# Editing a helical minibinder against an AraC family regulator

The site on this target, an AraC family transcriptional regulator from Aeromonas, poses a mixed chemical problem. Its helices expose aliphatic and aromatic side chains with charged residues close by, so a binder has to cover a greasy surface while leaving those charges either paired or in water. The structures and binding outcomes described here all come from computational prediction, and none is measured.

Target sequence, which may be a single domain of the protein: MQGYILKNLSKKISIDELAAFVDLNPSYATTLFRKEVGLSPVEFIVSKRIEYVKFLLVTTNKPILDIAMDAGFGSSSRFYDAFTAAVNLTPVAYRKKHSKHHM

Starting binder, 75 residues: SRRGRLLAEIREARQDYLDGVTPENLGAMREDYIRRAEAALEKYRDAISPREARRIRRRMSILFRMVDALEKPLQ

Modelled complex:
């Protein structure tokens, strides 16, 4: 059950489907979302997943790849790319740097 | 300016909403954003036209629907 949800997450976030859900022209929906949010819908969700990963890295001892799967990343390479792009540190380095926050 | 302060307050409320929203707090975060935006619109009502105020409210409503769709759990 968990695997079905994680595997289908990106399909549920298509901008065309989002625009249809809110009854908007896809081009207008994309423009409005970027203008109000500053990110694409995909970028927004990925940023939320990365924030959740950061929280789990500093509050738990769970293996890094387990955390990535819990946050909805479908591959380790996409996870490491997204995390490093957003945080400018590897997940291991981030955990080591911020583990003091557990105290 | 008063109009600039109105827009800044709305932008701040939007930022707090976008930064804090999760699947578990969708309703509460939406209500907080609405409360702050409506308070700002009332406080500075003489600084914008009724048409501009309606546009601001419409864009908030559309944003809520899009964020709700993105944050809802998949089935």
């Amino acid at each position: 059950m968990q695997g079905y949800i994680l595997k289908n997450l990106s399909k549920k976030i298509s901008i065309d489907e989002l625009a249809a859900f809110v009854d908007l022209n896809p081009s207008y929906a994309t423009t409005l979302f970027r203008k109000e949010v500053g990110l694409s819908p995909v970028e927004f969700i990925v940023s939320k997943r990365i924030e959740y990963v950061k929280f789990l890295l500093v509050t738990t001892n769970k293996p890094i790849l387990d955390i990535a799967m819990d946050a909805g990343f479908g591959s380790s390479s996409r996870f490491y790319d997204a995390f490093t792009a957003a945080v400018n540190l590897t997940p291991v380095a981030y955990r080591k740097k911020h583990s003091k926050h557990h105290m | 300016s008063r109009r600039g302060r109105l827009l800044a307050e709305i932008r701040e409320a939007r930022q707090d909403y976008l930064d804090g929203v999760t699947p578990e707090n969708l309703g509460a975060m939406r209500e907080d954003y609405i409360r702050r935006a409506e308070a700002a619109l009332e406080k500075y009502r003489d600084a914008i036209s009724p048409r501009e105020a309606r546009r601001i409210r419409r864009r908030m409503s559309i944003l809520f629907r899009m964020v709700d769709a993105l944050e809802k759990p998949l089935q």

In the starting model, the binder's third helix lays Ile62, Met66 and Leu70 on a nonpolar patch that includes the target's Leu18, Leu32, Phe33 and Ile45. The first helix and the loop after it reach the target's Glu36 and Lys48. Each variant is made from the running best and compared with it. Edited residues always belong to the binder, and the residues they contact belong to the target.

## 1. P73G

Pro73 lies near the end of the binder's third helix and has no steady contact with the target. Carrying P73G, the binder is probably a stronger binder than the starting design, and the variant becomes the running best.

Gly73 makes no steady contact either, but binder Ile62 now packs on target Tyr28, and binder Leu74 on target Phe21. Exchanging a rigid proline for a flexible glycine may let the end of the helix settle against the surface.

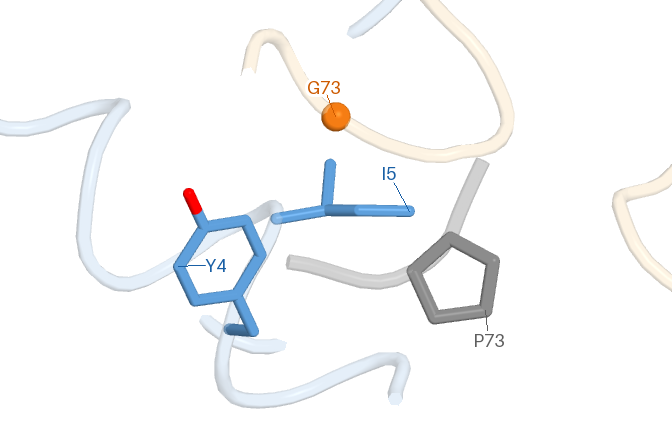
P73G near target Tyr4 and Ile5, with the old binder laid onto the new pose; in the close-ups the old side chain is gray, the new one orange and the target's residues blue. Dashes in these pictures mark polar contacts in a single prediction; some don't hold up in repeat predictions, and the text doesn't count them.

## 2. D19E/E38D/L63I/G73E

Asp19, in the first helix, hydrogen-bonds through its backbone to target Lys48, and Leu63, in the third, packs on Glu36. Glu38, in the second helix, and Gly73 have no lasting contacts. Next to the running best, this variant is predicted to bind the target worse, and it is set aside.

Glu19 keeps the backbone bond, Asp38 stays clear of the target, Ile63 touches Phe33, Glu36 and Val37, and Glu73 meets Ile13. The pose shifts, separating binder Arg58 and Ile62 from target Tyr28, and binder Met66 from target Leu32. An acid against nonpolar Ile13 could be costly, though no edit is isolated.

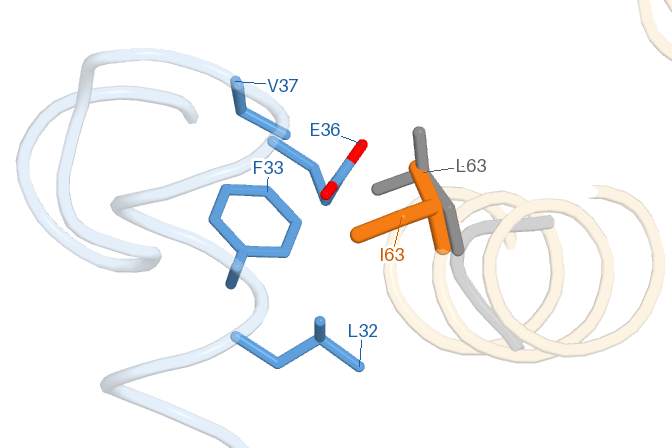
L63I beside target Leu32, Phe33, Glu36 and Val37.

## 3. L18F/G20A/L63V/V67Y

In the binder's first helix, Leu18 packs on target Val37 and Phe44 and bonds through its backbone to Lys48, which Gly20 only grazes. In the third, Leu63 rests on Glu36 and Val67 on Phe44. Relative to the running best, these edits greatly weaken the predicted association, and they are dropped.

The variant cannot be placed reliably on the target, so its contacts are unknown. Two added aromatic rings may crowd the space around target Phe44.

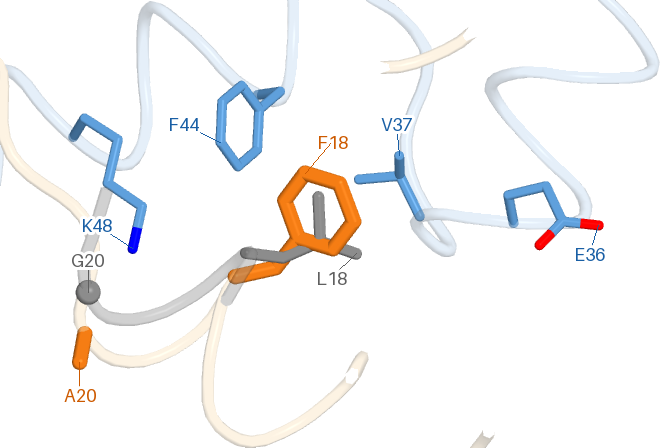
L18F and G20A with target Glu36, Val37, Phe44 and Lys48.

## 4. E24M/R58Q/R59I/L63W

Glu24, in the binder's loop, has no steady partner. Along the third helix, Arg58 hydrogen-bonds to target Tyr28, Arg59 packs on Leu32 and Leu63 on Glu36. Carrying these edits, the binder is probably much weaker than the running best, which stands.

It adopts a different pose, with Met24 on Tyr52, Trp63 on Phe33, Glu36 and Val37, and Gln58 and Ile59 out of steady contact. The bulky indole may prop the helix out of place, although the loss of both arginines could also contribute.

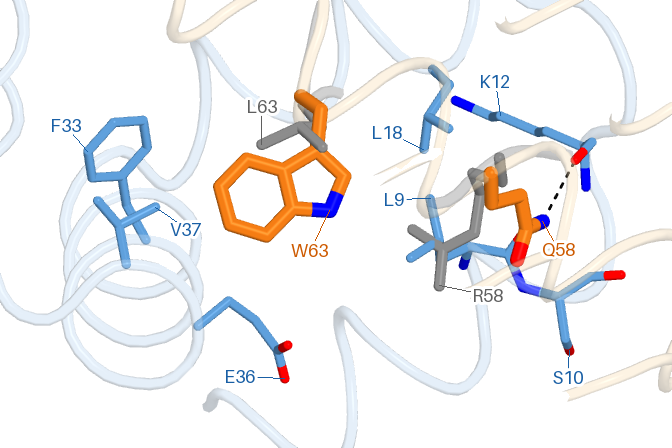
L63W and R58Q, with the old binder laid onto the new pose, among target residues including Leu18, Phe33, Glu36 and Val37.

## 5. L18H/V21F/L74Y/Q75M

Binder Leu18 touches target Val37 and Phe44, and both it and loop residue Val21 make backbone hydrogen bonds to Lys48. At the binder's C-terminus, Leu74 packs on Phe21 and Gln75 is free. Next to the running best, this variant is expected to bind far worse, and it is not kept.

In a shifted pose, His18 meets Val37 and Gly38, Phe21 of the binder meets Leu39, Phe44 and Ser47, and Met75 remains free. Tyr74 lies among Leu9, Lys48, Arg49 and Tyr52. The backbone bonds from binder positions 18, 19 and 21 to Lys48 all disappear, which suggests that the new packing comes at the expense of a better arrangement.

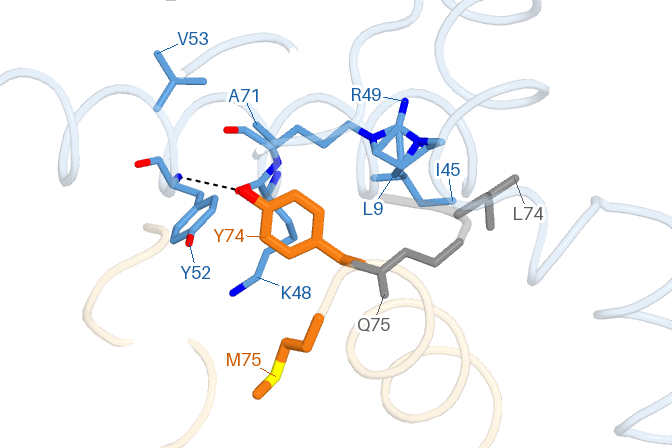
L74Y and Q75M, with the old binder laid onto the new pose, near target residues including Leu9, Lys48, Arg49 and Tyr52.

## 6. D19A/L26R/A69F/E71I

Asp19 offers its backbone to target Lys48, while Leu26, in the second helix, has no steady contact. In the third helix, Ala69 packs on Phe21, and Glu71 just brushes Phe44, Ile45, Lys48 and Arg49. Relative to the running best, these edits strengthen the modelled association, and all four are carried forward.

Phe69 spreads over target Glu17, Leu18 and Phe21, and Ile71 packs on Phe44. Ala19 retains the backbone bond and Arg26 stays off the target. Binder Arg65 gains a hydrogen bond to the backbone of target Phe21, while the contacts with target Tyr28 lapse. Fuller coverage of exposed aromatic rings is a plausible reason for the gain, but the credit belongs to the set.

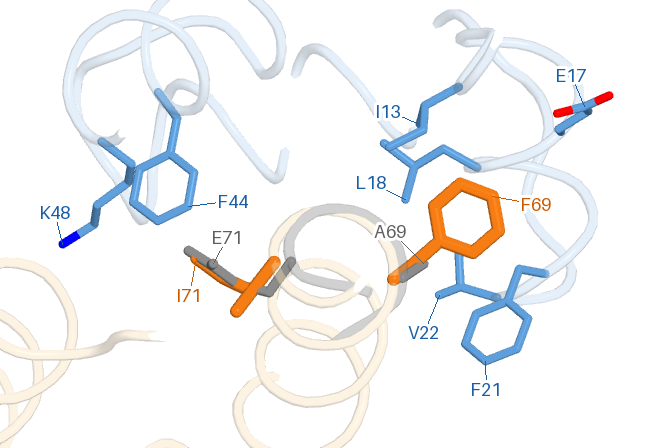
A69F and E71I against target residues including Glu17, Leu18, Phe21 and Phe44.

## 7. L70F

Leu70, in the third helix, sits in a hollow formed by target Leu18, Phe33, Pro41 and Ile45. Carrying L70F, the binder is probably far weaker than the running best, so leucine stays.

Phe70 keeps those partners and adds Ile13 and Phe44, but binder Ile71 leaves target Phe44 and binder Leu74 leaves target Ile45. The hollow seems to suit leucine's shape, and a larger, flat ring may fit poorly even as it touches more residues.

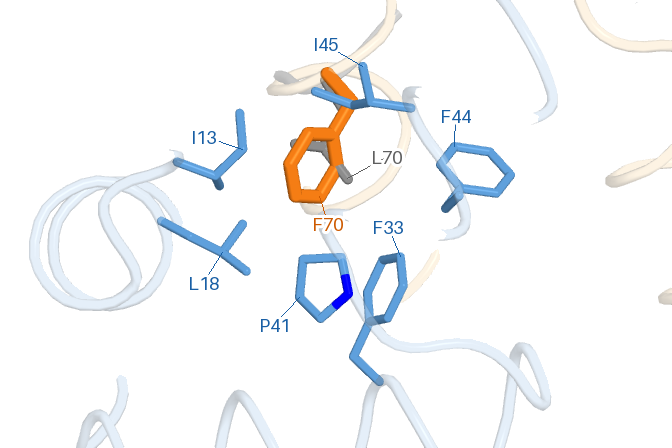
L70F among target Ile13, Leu18, Phe33, Pro41, Phe44 and Ile45.

## 8. F64A

Phe64 is in the third helix but has no steady contact with the target. Next to the running best, the F64A variant is predicted to bind better, and it takes over as the running best.

Ala64 is also away from the target. Binder Leu63 gains packing on target Phe33, while binder Arg65 and Leu74 lose packing on target Phe21 and Arg49, respectively. These small changes do not explain the result, though alanine's preference for helices may help the binder hold its shape.

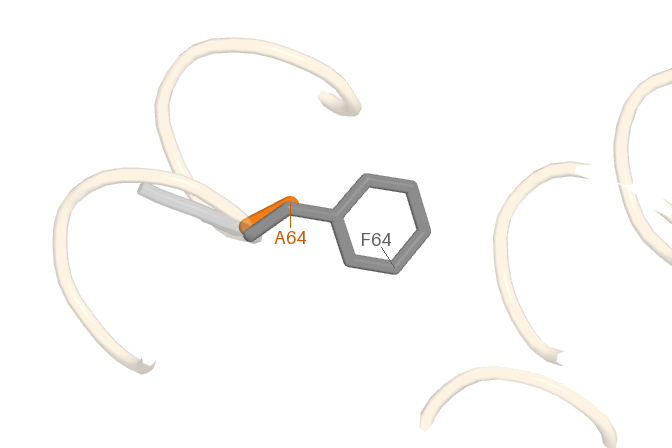
F64A, with no target residue close enough to be drawn.

## 9. A19E

Ala19, at the end of the first helix, contacts target Lys48 through a backbone hydrogen bond. Relative to the running best, A19E leaves the computed association about the same, and it is not adopted.

Glu19 preserves the bond and forms no salt bridge with the lysine. Aspartate, alanine and glutamate all make this same main-chain contact, so the side chain appears to matter little.

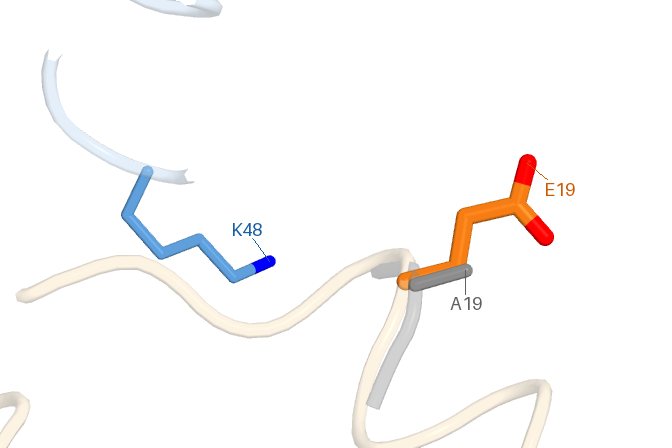
A19E beside target Lys48.

## 10. V21A

Loop residue Val21 also bonds to target Lys48 through its backbone. Carrying V21A, the binder is probably no different in strength from the running best, which keeps valine.

Ala21 holds the same bond. Valine's extra methyl groups seem to contribute little, although the earlier shifted variant with phenylalanine here leaves a large side chain in doubt.

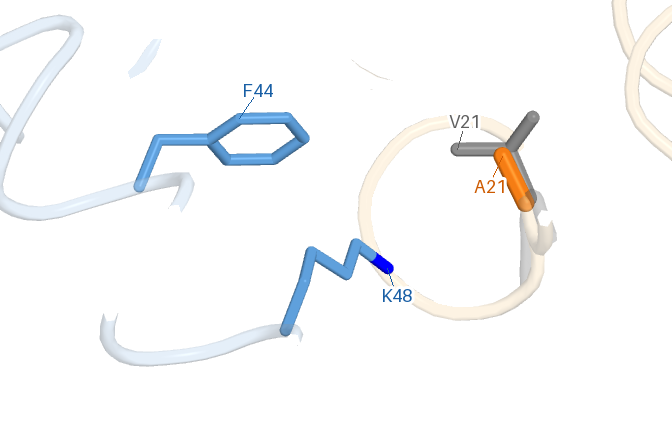
V21A near target Phe44 and Lys48.

## 11. R14Q

Arg14, in the first helix, packs on target Glu36, forms a salt bridge with it and hydrogen-bonds to its backbone. Next to the running best, the R14Q variant is expected to bind about equally well, and arginine is retained.

Gln14 hydrogen-bonds to both the backbone and the side chain of Glu36. A neutral donor apparently substitutes for the ion pair, perhaps because salt bridges near water yield little net energy.

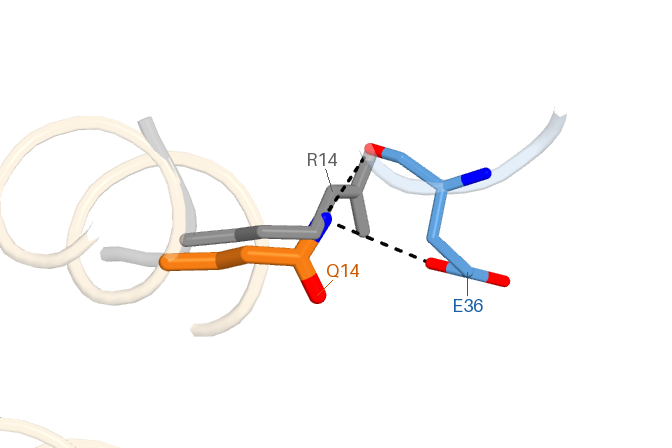
R14Q beside target Glu36.

## 12. E24Q

In the running best, loop residue Glu24 packs on target Gly3 and Tyr4 and hydrogen-bonds to the backbone of Tyr4. Relative to that design, E24Q does not appreciably alter the predicted association, and it is not taken forward.

Gln24 has no steady contact. Since losing these interactions costs so little, this contact with the target's N-terminal loop is probably peripheral.

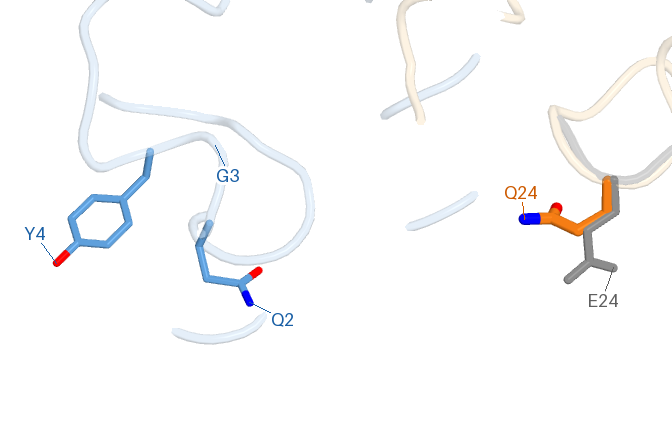
E24Q near target Gln2, Gly3 and Tyr4.

## 13. L18S

Binder Leu18 packs on target Val37 and Phe44, with its backbone bonded to Lys48. Carrying L18S, the binder is probably about as strong as the running best, which is unchanged.

Ser18 gives up the packing but keeps the bond. Binder Val67 now reaches target Phe33 and binder Leu70 reaches target Phe44, while binder Ile62 leaves target Leu32. The backbone bond may matter more than the side chain, consistent with its absence in the histidine variant.

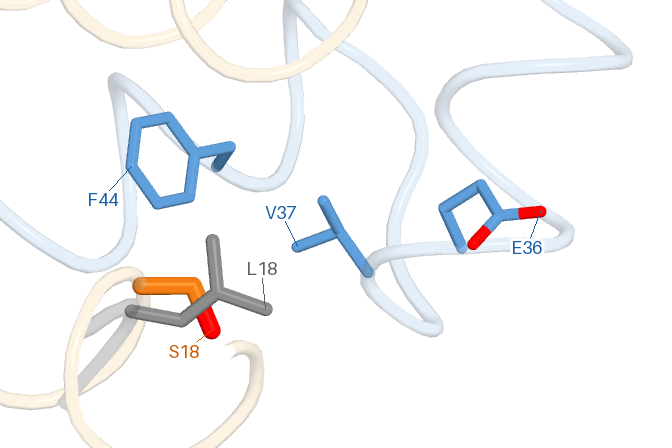
L18S with target Glu36, Val37 and Phe44.

## 14. L70F

This edit now meets a binder that contains Ala64, with Leu70 still enclosed by target Leu18, Phe33, Pro41 and Ile45. Next to the running best, the L70F variant is predicted to bind far worse, and it is again discarded.

The ring adds Ile13 and Phe44 as before, but no neighboring contacts are lost this time. Displaced neighbors therefore cannot be the whole explanation, and poor fit within the hollow is the likelier inference.

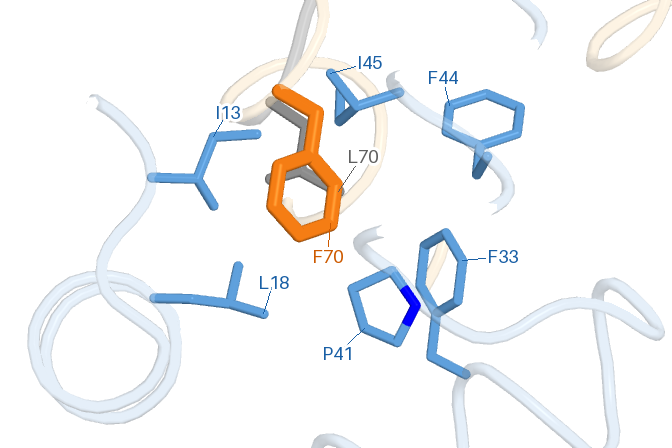
L70F in the Ala64 binder, with target Ile13, Leu18, Phe33, Pro41, Phe44 and Ile45.

## 15. E24R/I62V/R65F/L70M

Glu24 touches target Gly3 and Tyr4, Ile62 packs on Leu32, and Leu70 occupies its hollow. Arg65 lies on Val22 and hydrogen-bonds to the backbone of Phe21. Relative to the running best, these edits weaken the modelled association, and none is kept.

The pose shifts and Arg24 loses contact. Val62 touches Phe21 and Leu32, Phe65 covers target Leu18, Ala19 and Val22 without the hydrogen bond, and Met70 trades target Leu18 for Phe44. Binder Met66 comes away from target Leu18, Val22 and Leu32, a loss of central packing that may underlie the decline.

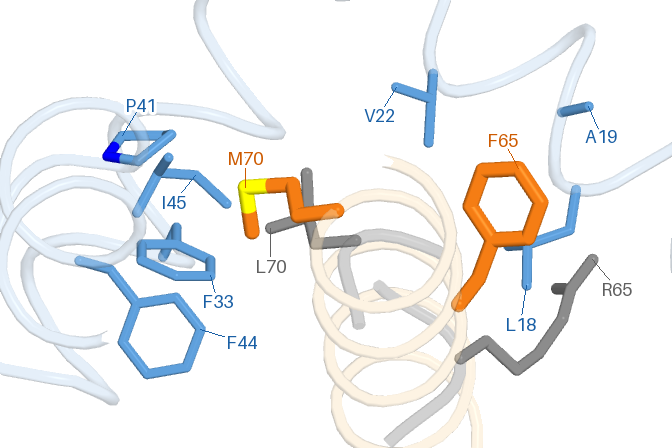
L70M and R65F among target residues including Leu18, Val22, Phe33 and Ile45.

## 16. R14E/T22N/M66Q/G73A

Arg14 pairs with target Glu36, loop residue Thr22 packs on Tyr4, and Gly73 makes only glancing contact with Asn8. Met66 sits among target Leu18, Val22, Leu32 and Phe33. Carrying these edits, the binder is probably much weaker than the running best, which is retained.

No dependable binding arrangement emerges. Glu14 would face a like charge and Gln66 would bring a polar amide into a nonpolar patch, but their effects cannot be separated from each other or from the remaining edits.

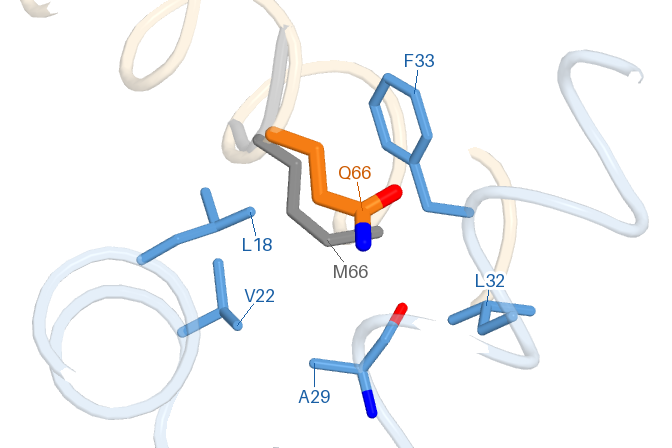
M66Q, with the variant laid onto the earlier design's pose, near target Leu18, Val22, Ala29, Leu32 and Phe33.

## The best design

The best design is variant 8, which carries D19A/L26R/F64A/A69F/E71I/P73G. It is predicted to bind far better than the starting design, and its interface is modelled with confidence.

Final sequence: SRRGRLLAEIREARQDYLAGVTPENRGAMREDYIRRAEAALEKYRDAISPREARRIRRRMSILARMVDFLIKGLQ

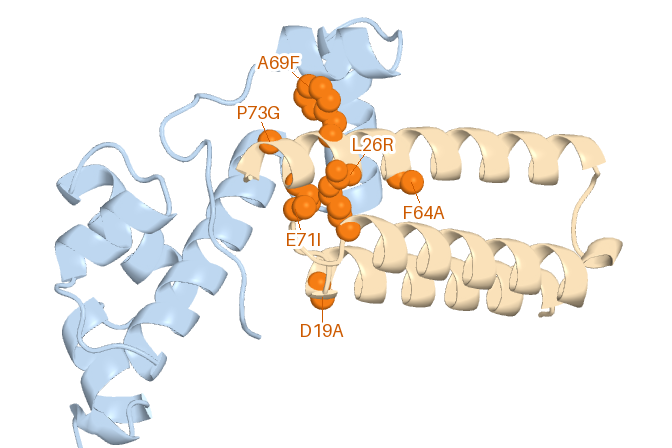
The whole final complex, with the target pale blue, the binder pale orange and the side chains that differ from the start as orange spheres.

## What the target wants

The predictions favor a helix whose nonpolar face matches the shape of the target's patch. Binder Met66 and Leu70 form its center, against target Leu18, Phe33 and their neighbors, supported by binder Ile62, Leu63 and Val67. Position 70 has the clearest preference, for leucine over phenylalanine. At the rim, an aromatic residue at 69 over target Phe21 and an aliphatic one at 71 over target Phe44 are favored, though they were tested only as part of a set. Alanine at 64 and glycine at 73 each help, apparently indirectly.

On the polar side, the models favor a hydrogen-bond donor at binder position 14, either arginine or glutamine, facing target Glu36. The backbones of binder positions 18, 19 and 21 should stay within reach of target Lys48. Small side chains suffice at those positions, and the contact made by binder Glu24 appears dispensable.

The clearest thing to avoid is phenylalanine at binder position 70. Weaker evidence, from combined edits, counts against a polar residue at 66, an acid at 14, and new aromatic bulk at 18, 21, 63 or 67. Added contacts do not by themselves improve predicted binding, particularly when they move the binder out of its pose.